# A nanobody against a helical face of a Balneolaceae thioesterase

The surface covered by this nanobody was mostly helical, a mix of charged, polar and hydrophobic side chains bordered by a loop and a strand. It belonged to a putative thioesterase domain-containing protein from Balneolaceae.

Target sequence: MTVAEAQDYIYTNIPITKAMGMKIEKLSNNEVQLSLPIDKNINHRGSAFGGSIDSLFLTTGWAFIRFLIDHYTPTPIIVGSRGETSFIKPVLTDFVSQLEMPDEVEIQKFLSTFERFGKARITLKAGIYEDDELYASFEGDYVVVKSPE

Starting nanobody: EVQLVESGGGLVQPGGSLRLSCAASGRTLRNHFVAWYRQAPGKGRELVAGIDLRDITNYADSVKGRFTISRDNAKNTLYLQMNSLRPEDTAVYYCAALLHDEDADEYDPDDYELYWGQGTLVTVSS

Computed backbone of the complex, before any changes:
Amino acid sequence: MTVAEAQDYIYTNIPITKAMGMKIEKLSNNEVQLSLPIDKNINHRGSAFGGSIDSLFLTTGWAFIRFLIDHYTPTPIIVGSRGETSFIKPVLTDFVSQLEMPDEVEIQKFLSTFERFGKARITLKAGIYEDDELYASFEGDYVVVKSPE
Amino acid sequence: EVQLVESGGGLVQPGGSLRLSCAASGRTLRNHFVAWYRQAPGKGRELVAGIDLRDITNYADSVKGRFTISRDNAKNTLYLQMNSLRPEDTAVYYCAALLHDEDADEYDPDDYELYWGQGTLVTVSS
């Protein structure tokens, strides 16, 4: 799944992401980054809207899982079961969610479980950084299930 | 009980080639994630190459184009062909397999455990 394919996929399956201007910047085995423009996602105080930050984080994990399982099923059901966001510093510019990449063993445990049982869970973490300082952080639990045939 | 036994390590000059083997017993490698890791002196263990349960291969950037991982399910053996060896490839190389706990619940990823061989030393020096 290329960045362009994944970009079209999130706009099709999560239409609000288009209105927010969400972009997939990087999507690979080594790095996952999604972005939002501040101008479409500003709050009444002049910083990034917290709901946009939450949406960006949740979609980051969702996009990574969709990328991981692309070789396993064309029709996954990916559900965020819990999300926790810490708002540490006000975000004042265009912003990027950086996924904290799980190590290869964690990824392979998830994939092996999904292939064997048709269902698996994974916990993912992400952050928004500016000049190597953390502005917001996220932890999300996801469940993925093969669609019924 | 699963056992993984590596062989094929040794001393080689830069630019040379080696082929590592990992014979598995007690459990099949078929349909499991299997991998080669390495540990250089004073460093942590790092993934070199892996084959997932769909036979999709993955390589560390430092070895892409030089190393080839393969699996022979009939012999229950994992291989690493190492070409164009460099001094920075000097390490103990470990075979690893991700295996399910046979007594555990059906869909918990934590029921998979990574099993290790004893390692084989590869030294690349002039």

Every structure and outcome here was computed rather than measured, with each swap judged by how a structure prediction rated the interface. Each step was compared with the working design, the best variant up to that point. Residues were numbered sequentially along each chain, without an antibody numbering scheme.

## The CDR2 flank and the CDR3 loop

The first step swapped asparagine 58 to threonine in the binder's CDR2 loop and left predicted binding about the same. Neither the start nor this variant could be placed reliably on the target, so there were no contacts to compare. Asn58 stayed.

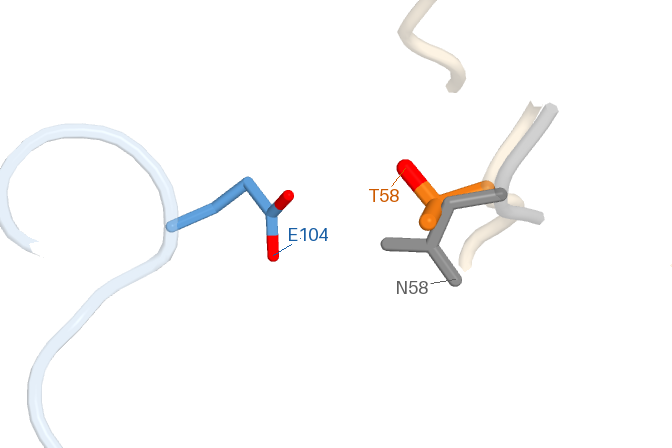
Asparagine 58 to threonine is shown near target Glu104, with the old side chain gray, the new one orange and the target blue. The close-ups each come from a single predicted structure, whose polar contacts are dashed; the discussion ignores those that don't recur across predictions.

In CDR3, tyrosine 112 to aspartate came out behind in the prediction and was dropped. A large aromatic side chain had become a small charged one, but with the binder's placement still uncertain, no contact could explain the loss.

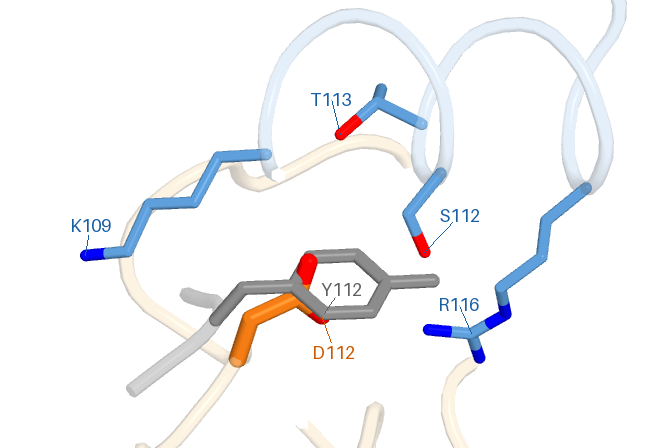
Tyrosine 112 to aspartate is shown with target Lys109, Ser112, Thr113 and Arg116.

Proline 109 to glutamate, in the same loop, was predicted to strengthen binding greatly and entered the working design. The nanobody now had a well-defined placement, with its Glu109 lying against target Lys109, Thr113 and Arg121 and hydrogen bonding to the backbone of Arg121. Proline restricts a loop's shape and lacks a backbone amide hydrogen, so its removal may have mattered as much as the new side chain.

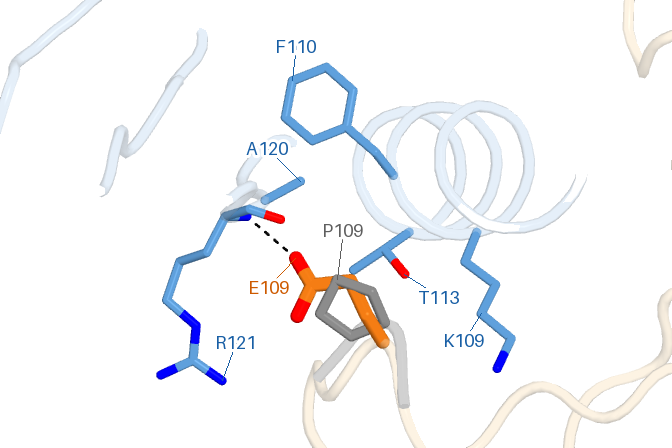
Proline 109 to glutamate appears among target Lys109, Thr113 and Arg121.

Swapping tyrosine 112 to threonine made little difference to the prediction, and Tyr112 was retained. Its ring had rested against target Lys109, Ser112 and Thr113, whereas threonine kept only a backbone hydrogen bond to Lys109. Hydrogen bonds from CDR2 to target His71 and Tyr72 also disappeared. The contacts did not explain why these losses cost so little, but the ring seemed dispensable, even though aspartate had fared poorly in the starting design.

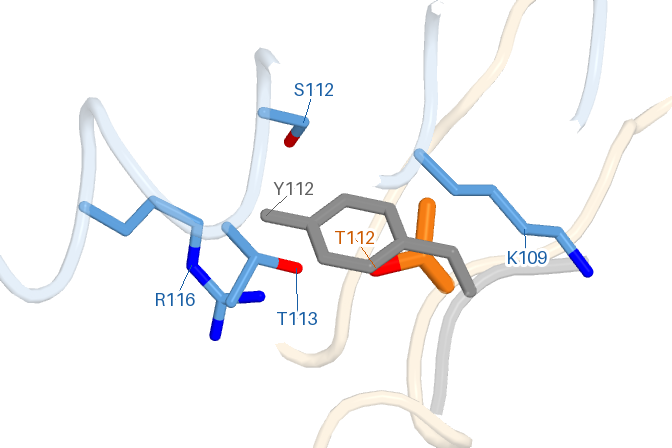
Tyrosine 112 to threonine is drawn beside target Lys109, Ser112, Thr113 and Arg116.

## CDR1 and CDR3 along the target helix

With phenylalanine 33 to isoleucine, in CDR1, the design fell far behind in the prediction and was set aside. Binder Phe33 had lain against target Glu104 and Gln108, about one helical turn apart, and the variant no longer docked reliably. Isoleucine is also hydrophobic, which suggested that the broad, flat shape of the ring mattered.

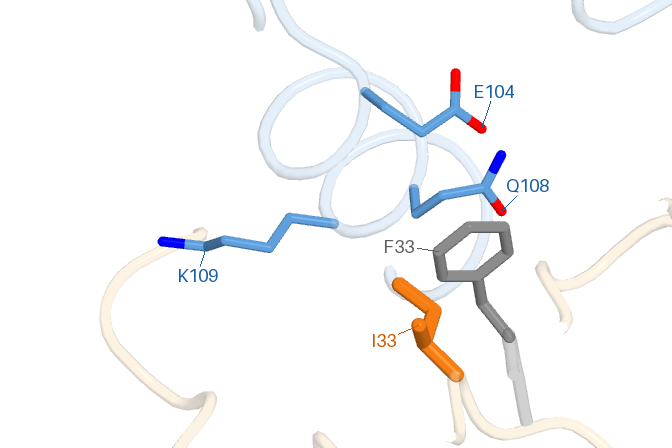
Phenylalanine 33 to isoleucine is shown with target Glu104, Gln108 and Lys109.

Tyrosine 107 to serine, in CDR3, came out ahead in the prediction and was carried forward. The tyrosine had contacted target Thr113, Phe117, Lys119, Ala120 and Arg121, while serine only grazed Phe117. Binder Tyr112 exchanged its hydrogen bond to the backbone of target Ser112 for one to Arg116, and binder Glu109 lost its bond to the backbone of target Arg121. Despite its many contacts, the bulky residue may have held the loop in a less favorable position.

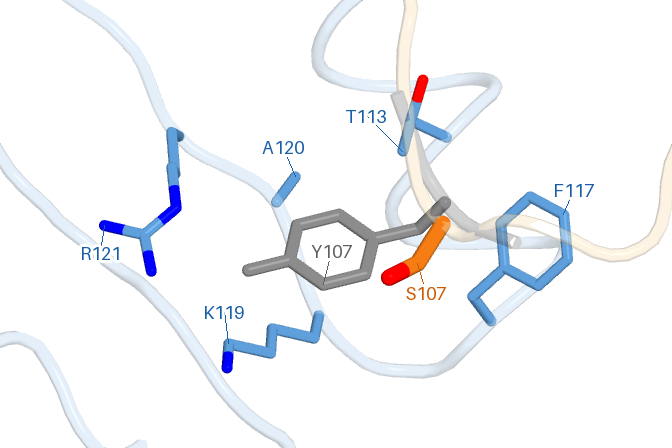
Tyrosine 107 to serine appears with target Thr113, Phe117, Lys119 and Arg121.

Back in CDR1, phenylalanine 33 to glycine was predicted to weaken binding sharply and was rejected. No side chain remained to cover target Glu104 and Gln108, and the placement again became uncertain. Making room, which had apparently helped in CDR3, did not help here.

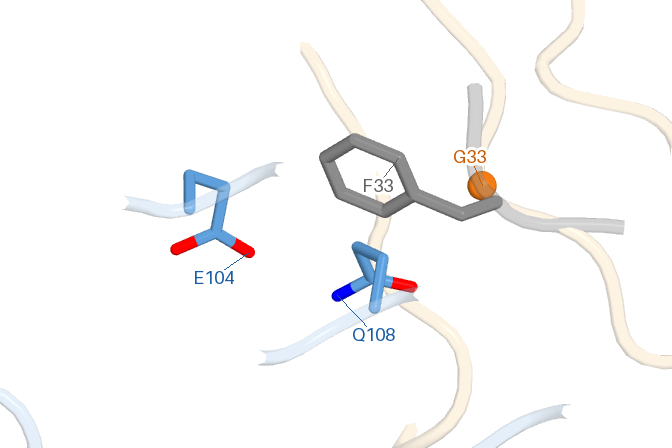
Phenylalanine 33 to glycine is drawn beside target Glu104 and Gln108.

The next step paired phenylalanine 33 to histidine with aspartate 52 to leucine, in CDR2, and came out far behind in the prediction. In the working design, Phe33 had covered target Glu104 and Gln108, and binder Asp52 had hydrogen bonded to target Tyr72. The variant had no dependable placement. Histidine is a smaller, more polar ring, and a leucine side chain cannot hydrogen bond, so either swap could have contributed. Neither was kept.

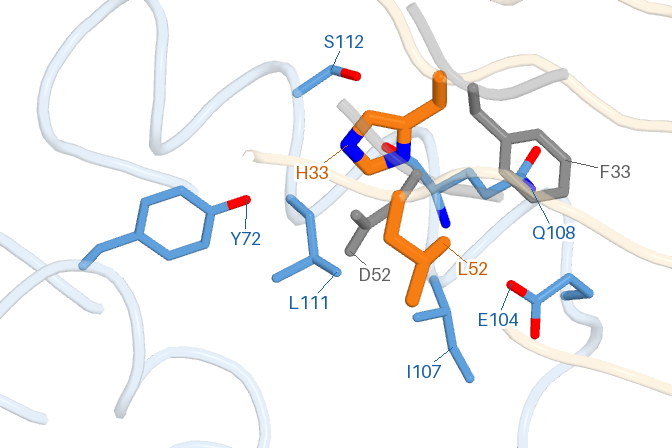
Phenylalanine 33 to histidine and aspartate 52 to leucine are shown with target Tyr72, Glu104 and Gln108.

## The CDR2 tip and its neighboring loops

Leucine 53 to isoleucine and arginine 54 to glutamate, made together in CDR2, were predicted to weaken binding and were not adopted. Binder Ile53 kept leucine's contacts with target Tyr72 and Glu115 but lost Ser112. Binder Arg54 had formed a salt bridge with target Glu115 and a hydrogen bond to the backbone of His71. Glutamate lost both and brought a negative charge close to Glu115, making repulsion a plausible cause.

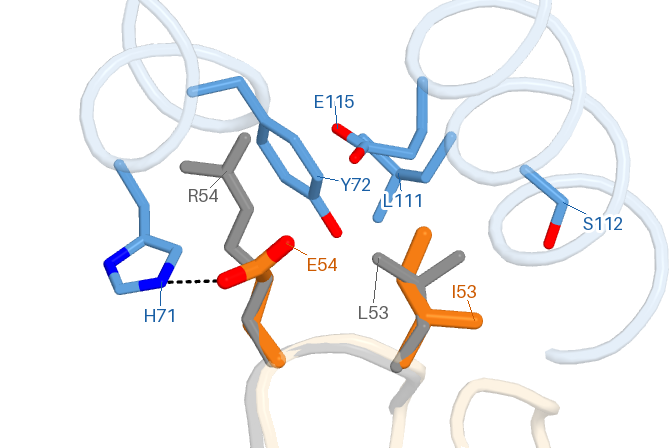
Leucine 53 to isoleucine and arginine 54 to glutamate appear with target His71, Tyr72, Ser112 and Glu115.

On its own, leucine 53 to isoleucine came out ahead in the prediction and joined the working design, pointing to Glu54 as the liability in the pair. Ile53 left target Tyr72 and Glu115, settled against Leu111 and Ser112, and made a backbone hydrogen bond to Gln108. Binder Asp52 also gained packing and a hydrogen bond with Gln108. This closer fit to the helix apparently outweighed the approach of Asp52 to the like-charged target Glu104 and the loss of binder Arg54's salt bridge.

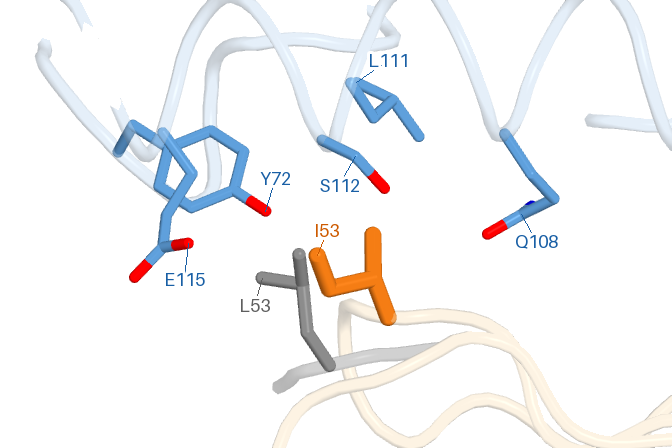
Leucine 53 to isoleucine is shown among target Tyr72, Gln108, Leu111, Ser112 and Glu115.

A large drop in predicted binding followed the swap of phenylalanine 33 to asparagine in CDR1, so Phe33 remained. A small amide could in principle hydrogen bond with target Glu104 or Gln108, yet the nanobody lost its defined placement. Those polar residues seemed to serve instead as a packing surface for the ring.

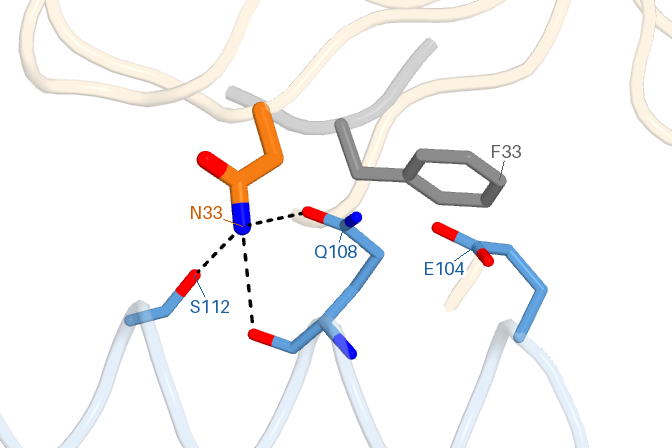
Phenylalanine 33 to asparagine is drawn with target Glu104, Gln108 and Ser112.

Glutamate 113 to lysine, in CDR3, finished about level in the prediction and was not carried forward. Neither side chain made a lasting contact with the target, which probably explained why a charge reversal was tolerated. Binder Arg54 lost contact with target Tyr72, and binder Tyr112 its backbone bond to target Lys109, without evident cost.

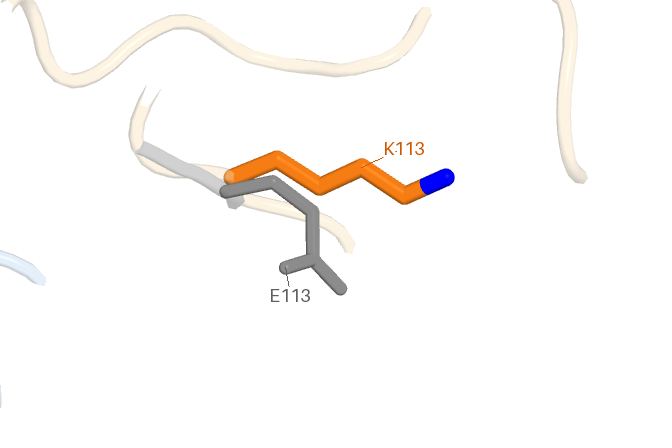
Glutamate 113 to lysine is shown with no target residue near enough to draw.

At the CDR2 tip, arginine 54 to leucine was predicted to weaken binding, and Arg54 stayed. By then the arginine hydrogen bonded to target Asn29 and lay against His71, Tyr72 and Leu111, whereas leucine reached only Tyr72. The nanobody shifted, its Asp52 leaving target Gln108 for Tyr72 and its Ile53 returning to Tyr72 and Glu115. As with glutamate, a shorter side chain unable to donate hydrogen bonds seemed a poor substitute.

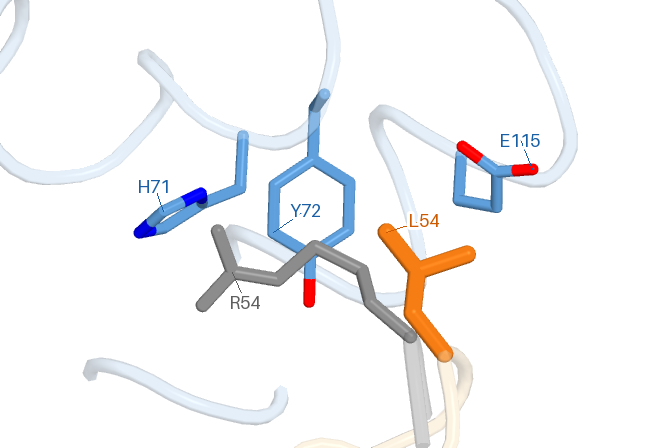
Arginine 54 to leucine appears near target His71, Tyr72 and Glu115, with the old binder overlaid on the new pose.

## The CDR3 rim

Glutamate 109 to aspartate, combined with leucine 114 to isoleucine, came out behind in the prediction, and both swaps were discarded. Binder Glu109 had brushed target Thr113, but the shorter aspartate made no stable contact. Binder Leu114 had sat against target Val105, which isoleucine only skimmed. The hydrogen bond from binder Asp52 to target Gln108 was among the other losses. Reduced reach may have mattered at either position, but the effects could not be separated.

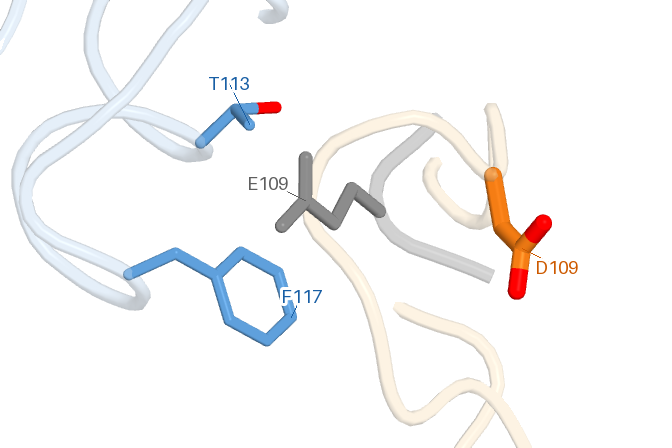
Glutamate 109 to aspartate is drawn beside target Thr113 and Phe117.

Serine 107 to threonine, together with aspartate 111 to glycine, was predicted to strengthen binding, and both were kept. Binder Thr107 made light contact with target Phe117, where serine by then had none that lasted, while position 111 held no steady contact before or after. Nearby, binder His100 came against Phe117, and binder Glu109 gained packing and a salt bridge with target Lys119. The swaps may have reshaped the loop to their neighbors' benefit, though neither could be credited alone.

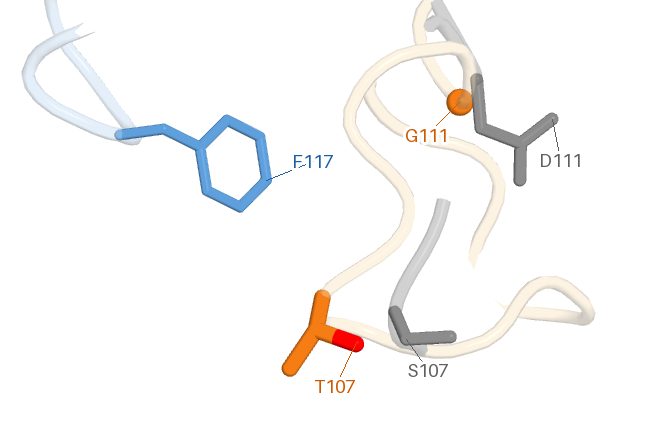
Serine 107 to threonine and aspartate 111 to glycine are shown with target Phe117.

## The interface as a whole

That variant was the best overall, with a confidently modelled interface, and it came out far ahead of the start in the prediction. It differed from the start at Ile53, Thr107, Glu109 and Gly111.

Final nanobody: EVQLVESGGGLVQPGGSLRLSCAASGRTLRNHFVAWYRQAPGKGRELVAGIDIRDITNYADSVKGRFTISRDNAKNTLYLQMNSLRPEDTAVYYCAALLHDEDADETDEDGYELYWGQGTLVTVSS

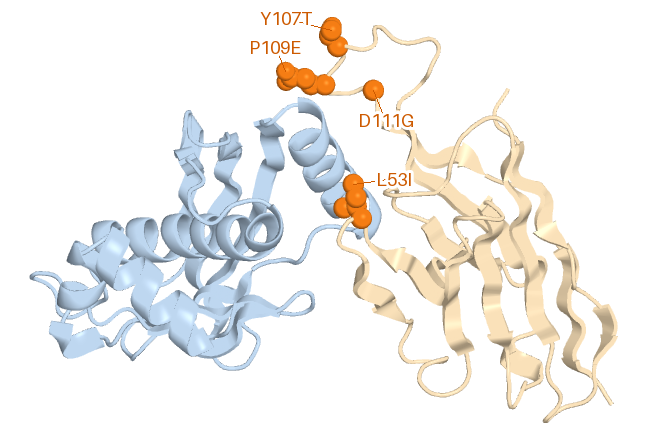
The whole complex shows the target in pale blue and the binder in pale orange, with side chains that differ from the start as orange spheres.

The predictions favored a binder that followed the target helix from Glu104 to Phe117. In CDR1 they preferred phenylalanine at position 33, over target Glu104 and Gln108, and every variant lacking it fell far behind. In CDR2 they favored a branched, hydrophobic Ile53 against target Leu111 and Ser112, flanked by Asp52 bonding to target Gln108 and a long, positive Arg54 reaching target Asn29.

In CDR3, binder Leu98, His100 and Tyr112 lined the helix, although threonine was tolerated at 112. The favored loop had a small residue at 107, glycine at 111 (tested only alongside Thr107), and a glutamate at 109 able to reach target Lys119. The predictions argued against proline at 109, tyrosine at 107, aspartate at 112, glutamate or leucine at 54, and giving up the phenyl ring at 33.